The binder covers a patch of a DUF2769 domain-containing protein made largely of loops. Glycines and cysteines leave stretches of backbone exposed there, among a few hydrophobic side chains and several charged ones. The binder is a helical miniprotein of 76 residues that lays its first two helices across this surface.

Target sequence: MEMNKEMEEKKNMVINMCICKNCPSWVECNEQGGFCFPTIGKSKCITEEKGCICGGCPVTEKMGLKHIYFCTKGSEKEQSGM

Starting binder: HLSREDRREVRYYAREFKRGMLGLVKAGISAEIIEAIGGRYIRKFERTLPRRVARRLRRISRRDLREILRLARALQ

Structure prediction before any mutation:
């Protein structure tokens, strides 16, 4: 369906622009980043908060996001909803 | 004058900013990319935090970023 393909394209754009692989907290475990994106969410592997660069990420600026540490705490929606 | 809660928030974000930027230096990221990420981060403070808190954070973080960029350039 076109809606699934369109959502997948947005997800891929977020992953391509994401700077999480350069983050001090990044752990290599077959993840592509983009933890701020609603359908990706929290990392399965990152458990320690060793510093966060999401405040300087072009994705989070473009989306107007307020939070950091999406990798350990989940997406913006999850952190806002509690 | 900043309240106790404002000072706590300034300390938290200034620490996380510095940890993040130093982490980029350790990862060998170029000074140009660090500067872009750091500048964007400081604009986020201004976009998302009360003006009194954001102004203090901008001052602290610009100072720290300047020092971190000096370090990054020395290592390249």
């Amino acid at each position: 369906m076109e809606m699934n393909k369109e959502m997948e394209e947005k997800k891929n754009m977020v992953i391509n622009m994401c700077i999480c692989k350069n983050c001090p907290s990044w752990v290599e475990c077959n993840e592509q980043g983009g933890f701020c994106f609603p359908t990706i969410g929290k990392s399965k592997c990152i458990t320690e908060e060793k510093g966060c660069i999401c405040g300087g990420c072009p994705v989070t600026e473009k989306m107007g996001l307020k939070h950091i540490y999406f990798c350990t705490k989940g997406s913006e929606k999850e952190q806002s909803g509690m | 004058h900043l309240s106790r809660e404002d000072r706590r928030e300034v300390r938290y974000y200034a620490r996380e900013f510095k940890r993040g930027m130093l982490g980029l230096v350790k990862a060998g990221i170029s000074a140009e990319i660090i500067e872009a990420i750091g500048g964007r981060y400081i604009r986020k403070f201004e976009r998302t935090l009360p003006r009194r808190v954001a102004r203090r954070l901008r001052r602290i973080s610009r100072r720290d970023l300047r020092e971190i960029l000096r370090l990054a350039r020395a290592l390249q």

All structures and outcomes here are predictions from modelled complexes, not measurements. Each step changes the parent sequence, the best design up to that point, and is compared with it.

## Step 1: E16R, R19Q and Y41N

Changing E16R and R19Q in helix 1 and Y41N in helix 2 is predicted to destabilize the complex greatly. In the parent sequence, Glu16 hydrogen-bonds to the target's Tyr69, while Arg19 and Tyr41 bond to the target backbone at Glu49 and Cys52. Reversing one charge and shortening two side chains could disturb all of these, but the variant has no reliable pose to show which matters.

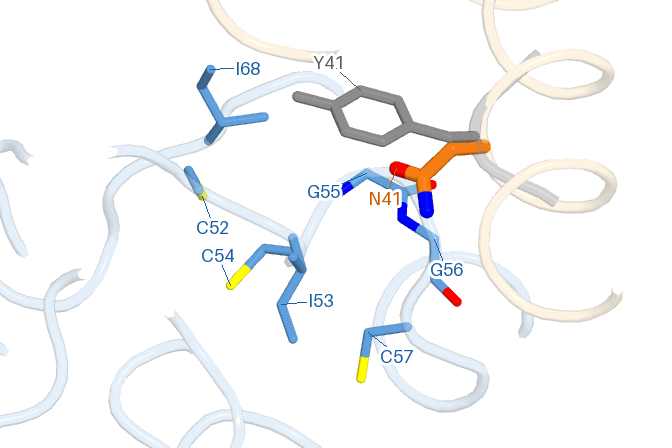
Y41N laid onto the earlier pose near Cys52, Ile53 and Gly55, with the old side chain gray, the new one orange and target residues blue. These views use one predicted model apiece and draw its polar contacts as dashes; only those that persist from model to model count as bonds in the text.

## Step 2: M21L, Y41L and K44L

With M21L in helix 1 and Y41L and K44L in helix 2, the design is inferior by the score. The binder's Met21 only grazes the target's Ile53, whereas Tyr41 and Lys44 bond to the target backbone at Cys52 and Lys66. A leucine side chain can supply neither hydrogen bond. That is a plausible cost, though the new pose is too uncertain to confirm it.

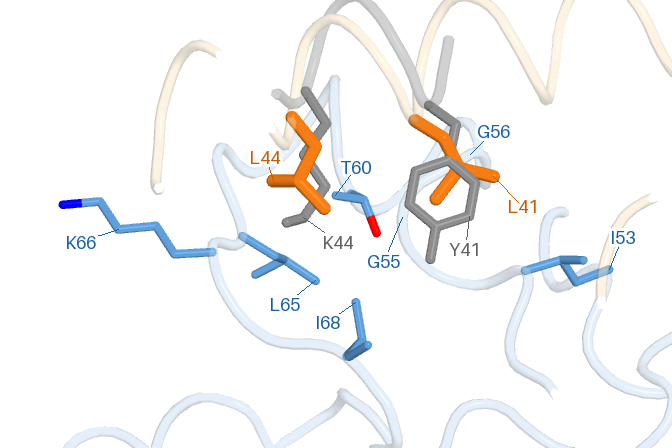
K44L and Y41L beside the target's Ile53, Gly55 and Lys66.

## Step 3: R40E

R40E alone, in helix 2, gives a much lower predicted affinity. Arg40 lies along the target's Gly56, Cys57 and Pro58, hydrogen-bonds to the Gly56 backbone and forms a salt bridge with Glu61. Glutamate cannot donate that bond and would bring a negative charge toward Glu61. The model finds no convincing placement for the binder.

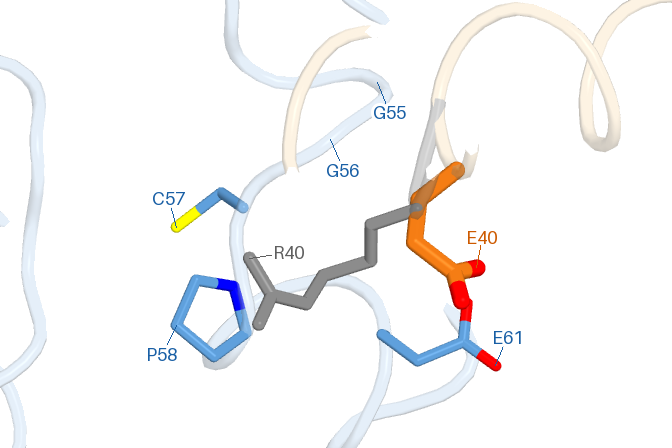
R40E with the target's Gly56, Pro58 and Glu61.

## Step 4: R19Y, I29V and R40K

The modelled interface deteriorates sharply under R19Y, I29V and R40K. Arg19 normally rests on the target's Lys50 and Gly51, and Ile29, in the loop after helix 1, touches the target's Asn22. Lysine keeps the charge at position 40 but lacks arginine's broad hydrogen-bonding head. With three changes and no dependable pose, the loss cannot be assigned to any one.

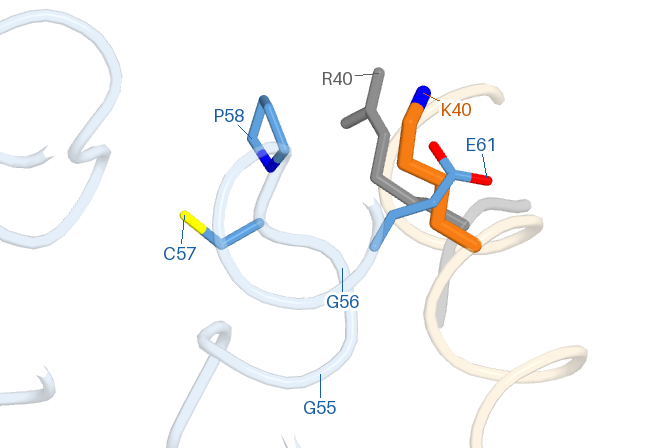
R40K next to the target's Gly56, Pro58 and Glu61.

## Step 5: L24K, Y41F and R47N

Combining L24K in helix 1 with Y41F and R47N in helix 2 proves far inferior by the score. Leu24 covers the target's Asn22 and Ile53, and Arg47 bonds to the backbone of Gly64 and Leu65. The changes put a charge on a hydrophobic contact, remove Tyr41's hydroxyl and shorten the reach of position 47. Any of these could hurt, and the binder's placement is unresolved.

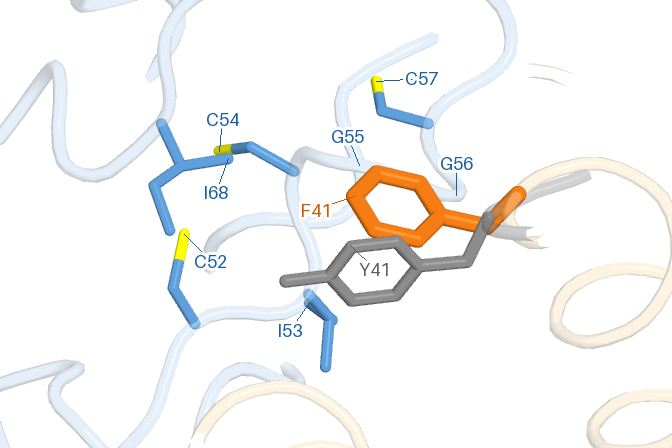
Y41F laid onto the earlier pose, near the target's Cys52, Ile53 and Gly56.

## Step 6: E16D, I29K and F45A

Predicted affinity is far lower with E16D, I29K and F45A. Aspartate may be too short to reach the target's Tyr69, and lysine alters the loop contact with Asn22. Phe45, in helix 2, has no lasting contact with the target, so any effect there may act through the binder's own fold. No trustworthy pose emerges to separate these possibilities.

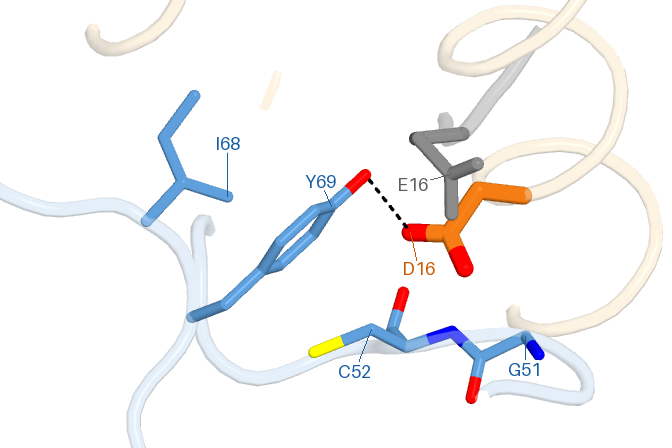
E16D beside the target's Ile68 and Tyr69.

## Step 7: R40Q

On its own, R40Q is predicted to destabilize the complex severely. Glutamine is neutral and can donate hydrogen bonds, yet the binder again lacks a well-defined pose. Repulsion from the target's Glu61 therefore cannot be the whole story at position 40. Arginine's reach, positive charge and bond to the Gly56 backbone probably work together.

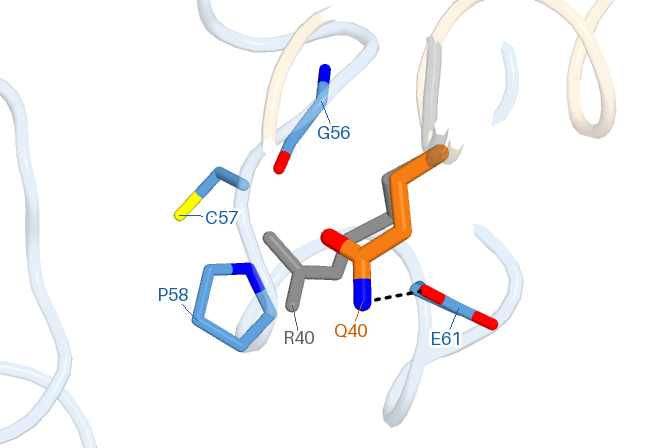
R40Q facing the target's Gly56, Pro58 and Glu61.

## Step 8: K44Q

K44Q leaves predicted affinity essentially unchanged. Lys44 lies against the target's Gly55 and Lys66 and bonds to the Lys66 backbone. Glutamine keeps Gly55, touches Thr60 and bonds to the Leu65 backbone instead, while the binder's Ile29 loses Asn22. The positive charge at position 44 seems dispensable, but the parent sequence stays.

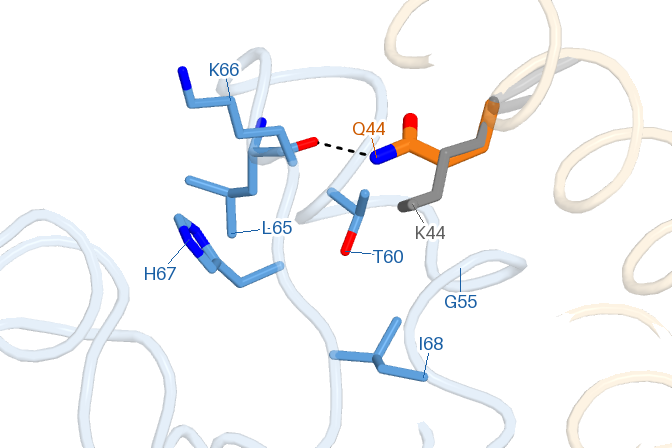
K44Q among the target's Gly55, Thr60, Leu65 and Lys66.

## Step 9: K44F

With K44F, the modelled interface improves greatly. Phenylalanine gives up the backbone hydrogen bond, keeps the target's Gly55 and Lys66, and adds Thr60 and Ile68. A flat ring can lie close over glycine and bury neighboring nonpolar surface, which probably suits this hollow better than a flexible polar chain does. Leucine here in step 2 came with other changes, so it is no clean comparison. K44F enters the parent sequence.

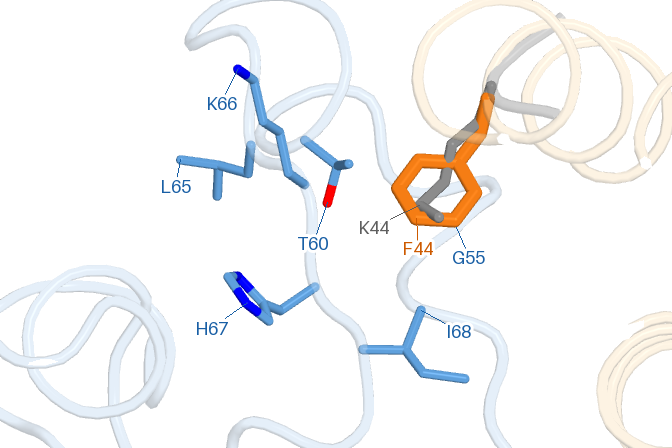
K44F among the target's Gly55, Thr60, Lys66 and Ile68.

## Step 10: L24I, R40V and R43E

The trio L24I, R40V and R43E lowers predicted affinity. Ile24 preserves the contacts with the target's Asn22 and Ile53. Val40 still touches Gly56 and Glu61 but loses Pro58, the backbone bond and the salt bridge. One helical turn along, Arg43 also pairs with Glu61, and glutamate abandons that contact. Leaving the target's acid without these partners is a likely cause.

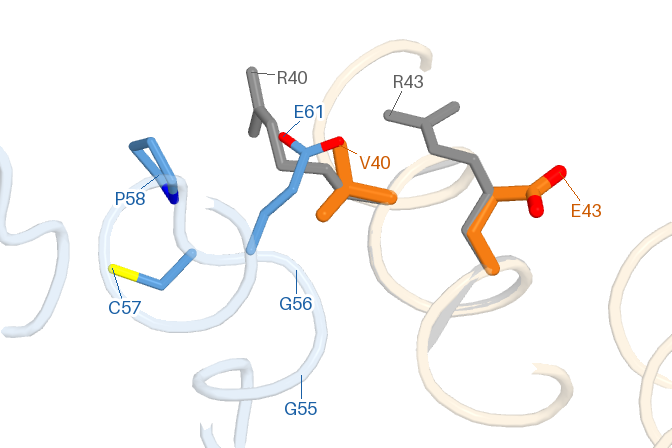
R40V and R43E near the target's Gly56, Pro58 and Glu61.

## Step 11: T48V

T48V, in helix 2, comes out about level by the score. Threonine and valine have similar shapes, and both rest against the target's Lys66. The hydroxyl apparently contributes little, and the parent sequence keeps Thr48.

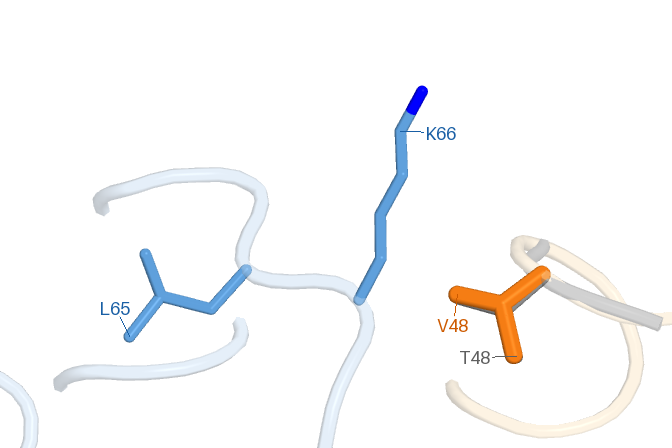
T48V beside the target's Leu65 and Lys66.

## Step 12: Y12L, E16I and R40D

Together, Y12L, E16I and R40D are predicted to destabilize the complex heavily. In helix 1, Tyr12 leans on the target's Ile68 and Glu16 bonds to Tyr69, which isoleucine cannot do. Aspartate at position 40 repeats the charge reversal of step 3 and might suffice to explain the result. The pose is too doubtful to say more.

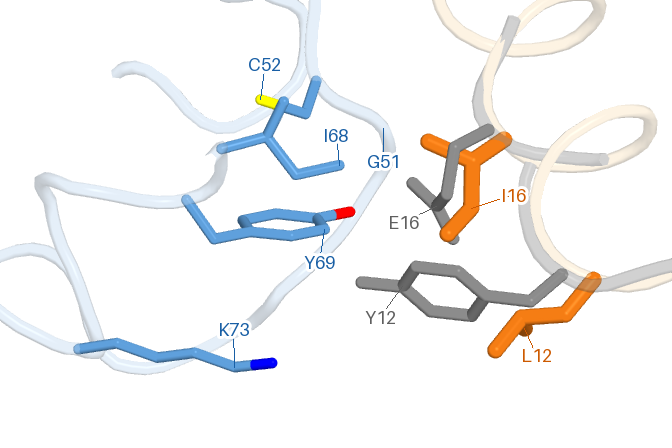
E16I and Y12L laid onto the earlier pose, near the target's Ile68, Tyr69 and Lys73.

## Step 13: L24M, R40V and R43A

The design carrying L24M, R40V and R43A is inferior by the score. Met24 keeps the target's Ile53 but lets go of Asn22, and neither Val40 nor Ala43 can form a salt bridge with Glu61. Unlike step 10, this adds no negative charge, suggesting that simply losing the arginines is costly.

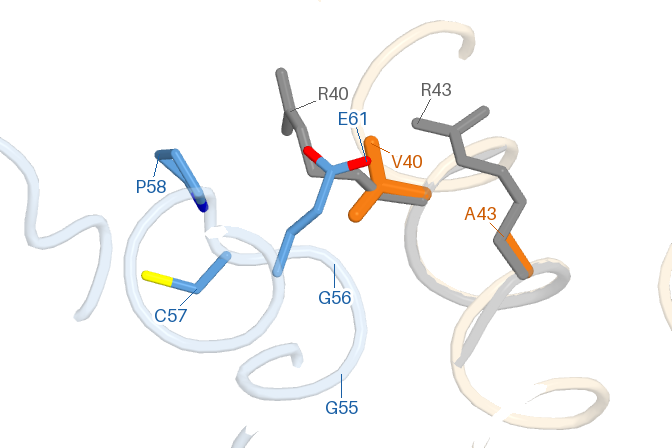
R40V and R43A with the target's Gly56, Pro58 and Glu61.

## Step 14: R19K, R40V and R47Y

Under R19K, R40V and R47Y, the modelled interface deteriorates markedly. Lys19 touches only the target's Gly51, losing arginine's bonds to the Glu49 and Lys50 backbone. Val40 sheds the same contacts as before. Tyr47 keeps backbone bonds to Thr60 and Leu65 but not Gly64, and the binder's Tyr41 gains a backbone-to-backbone bond with Gly55. The drop exceeds those of the other Val40 designs, hinting at an added cost at position 19 or 47.

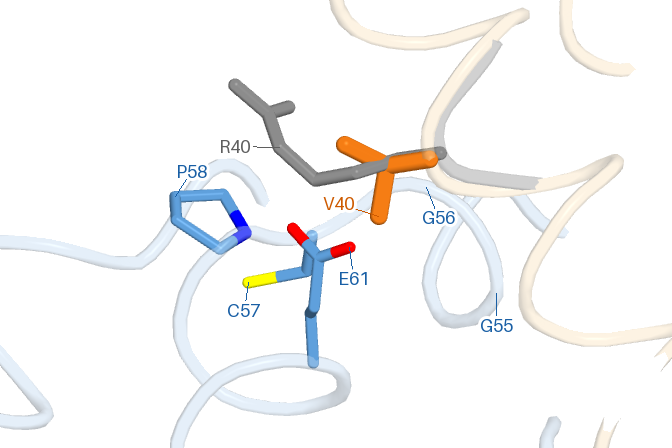
R40V alongside the target's Gly56, Pro58 and Glu61.

## Step 15: H1P, A27K and Y41W

Predicted affinity is higher with H1P, A27K and Y41W. Position 1 makes no stable target contact either way. At the end of helix 1, Lys27 reaches where alanine does not, touching the target's Asn22 and bonding to its backbone at Lys21 and Cys23.

Trp41 retains tyrosine's bond to the Cys52 backbone, presumably through its ring NH, and still covers Ile53, Gly55 and Gly56. It adds Ile68 and a backbone-to-backbone bond with Gly55, while the binder's Met21 settles against Ile53. Lys27 and Trp41 both look useful, but neither is tested alone. All three changes join the parent sequence.

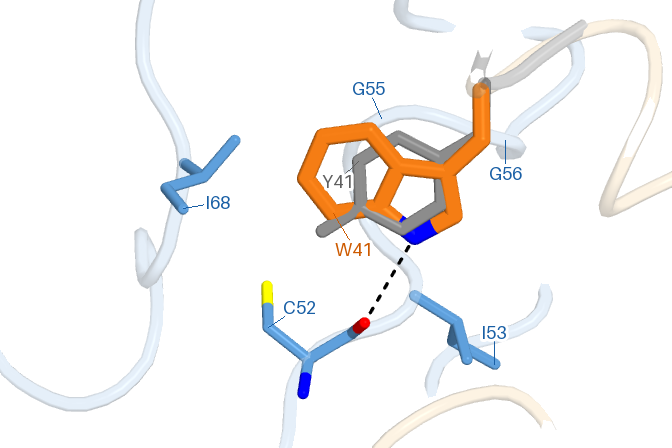
Y41W against the target's Cys52, Ile53, Gly55, Gly56 and Ile68.

## Step 16: R47K

R47K makes little difference by the score. Arg47 bonds to the target backbone at Thr60, Gly64 and Leu65, whereas lysine forms a salt bridge with Glu61 instead. One polar arrangement seems to compensate for the other, and Arg47 stays.

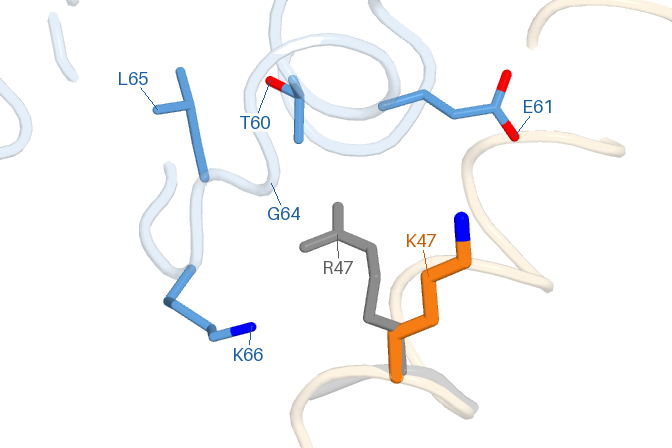
R47K near the target's Thr60, Glu61, Gly64 and Leu65.

## Step 17: E16S, I37R and R40L

The set E16S, I37R and R40L yields a far lower predicted affinity. Ser16 still bonds to the target's Tyr69 and adds a backbone bond with Cys52. In helix 2, position 37 keeps the target's Ile19 but trades Gly56 for Pro58, and Leu40 loses Pro58 and the Gly56 hydrogen bond.

Elsewhere, the binder's Tyr12 leaves Ile68 for Glu49, Tyr69 and Lys73, while Arg19 and Lys27 lose their bonds to Glu49 and Lys21. The new contacts evidently fall short, and an arginine at 37 does not rescue this design.

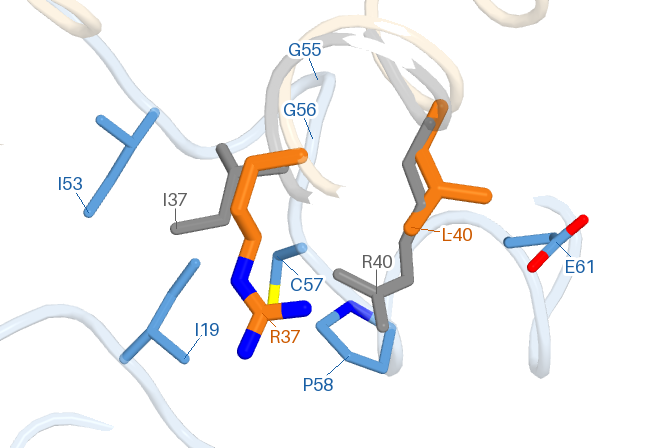
R40L and I37R with the target's Ile19, Gly56, Pro58 and Glu61.

## Step 18: E16F, R19P and R40K

The modelled interface deteriorates steeply with E16F, R19P and R40K. Phe16 touches the target's Tyr69 without bonding to it, though its backbone bonds to Cys52. Pro19 loses the Glu49 bond, only brushes the target and may distort helix 1. Lys40 keeps arginine's packing but not its bond to Gly56. Trp41 gains packing against Cys52 as Met21 loses Ile53. The lost side-chain hydrogen bonds plausibly share the blame.

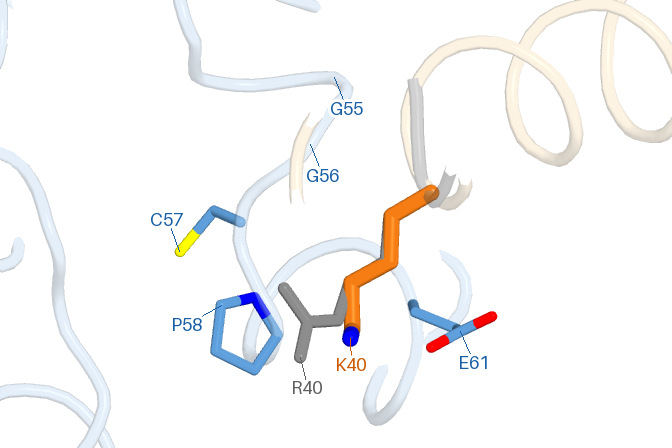
R40K beside the target's Gly56, Pro58 and Glu61.

## What this target wants from a binder

The best design comes from step 15 and carries H1P, A27K, Y41W and K44F. Its predicted affinity is far higher than the starting binder's, and its interface is modelled with confidence.

Final binder: PLSREDRREVRYYAREFKRGMLGLVKKGISAEIIEAIGGRWIRFFERTLPRRVARRLRRISRRDLREILRLARALQ

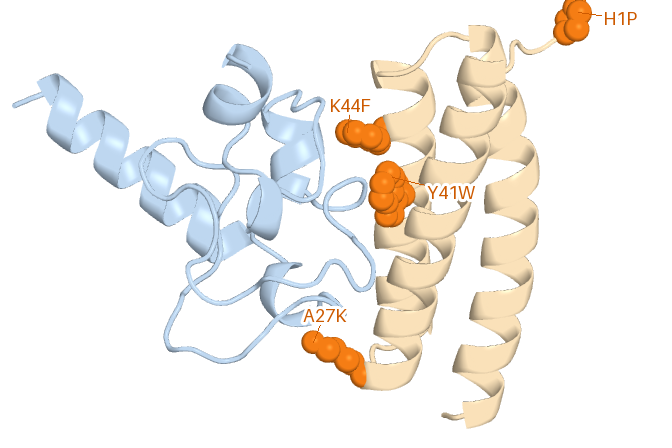
The whole final complex, with the target pale blue, the binder pale orange and the side chains that differ from the start as orange spheres.

The predictions favor large aromatic side chains on helix 2, over the target's Gly55 and Ile68. Phe44 has the clearest support, from a single change. At position 41, they favor a ring that can also donate a hydrogen bond to the Cys52 backbone, as tyrosine and tryptophan do.

Around those rings, they favor long, positively charged side chains that reach exposed backbone: Arg19 toward Glu49, Lys27 toward the target's Lys21 and Cys23, and Arg40 toward Gly56. Arg43 supplies the final salt bridge to Glu61. Glu16 bonds to Tyr69, while Tyr12, Tyr13, Leu24, Ile29 and Ile37 provide the surrounding packing. Position 47 accepts arginine or lysine, and position 48 threonine or valine.

Above all, the predictions argue against replacing Arg40, since every design that does so fares worse. They also discourage acids facing Glu61 and, on the weaker evidence of combined changes, giving up the side-chain hydrogen bonds at binder positions 16, 19 and 41.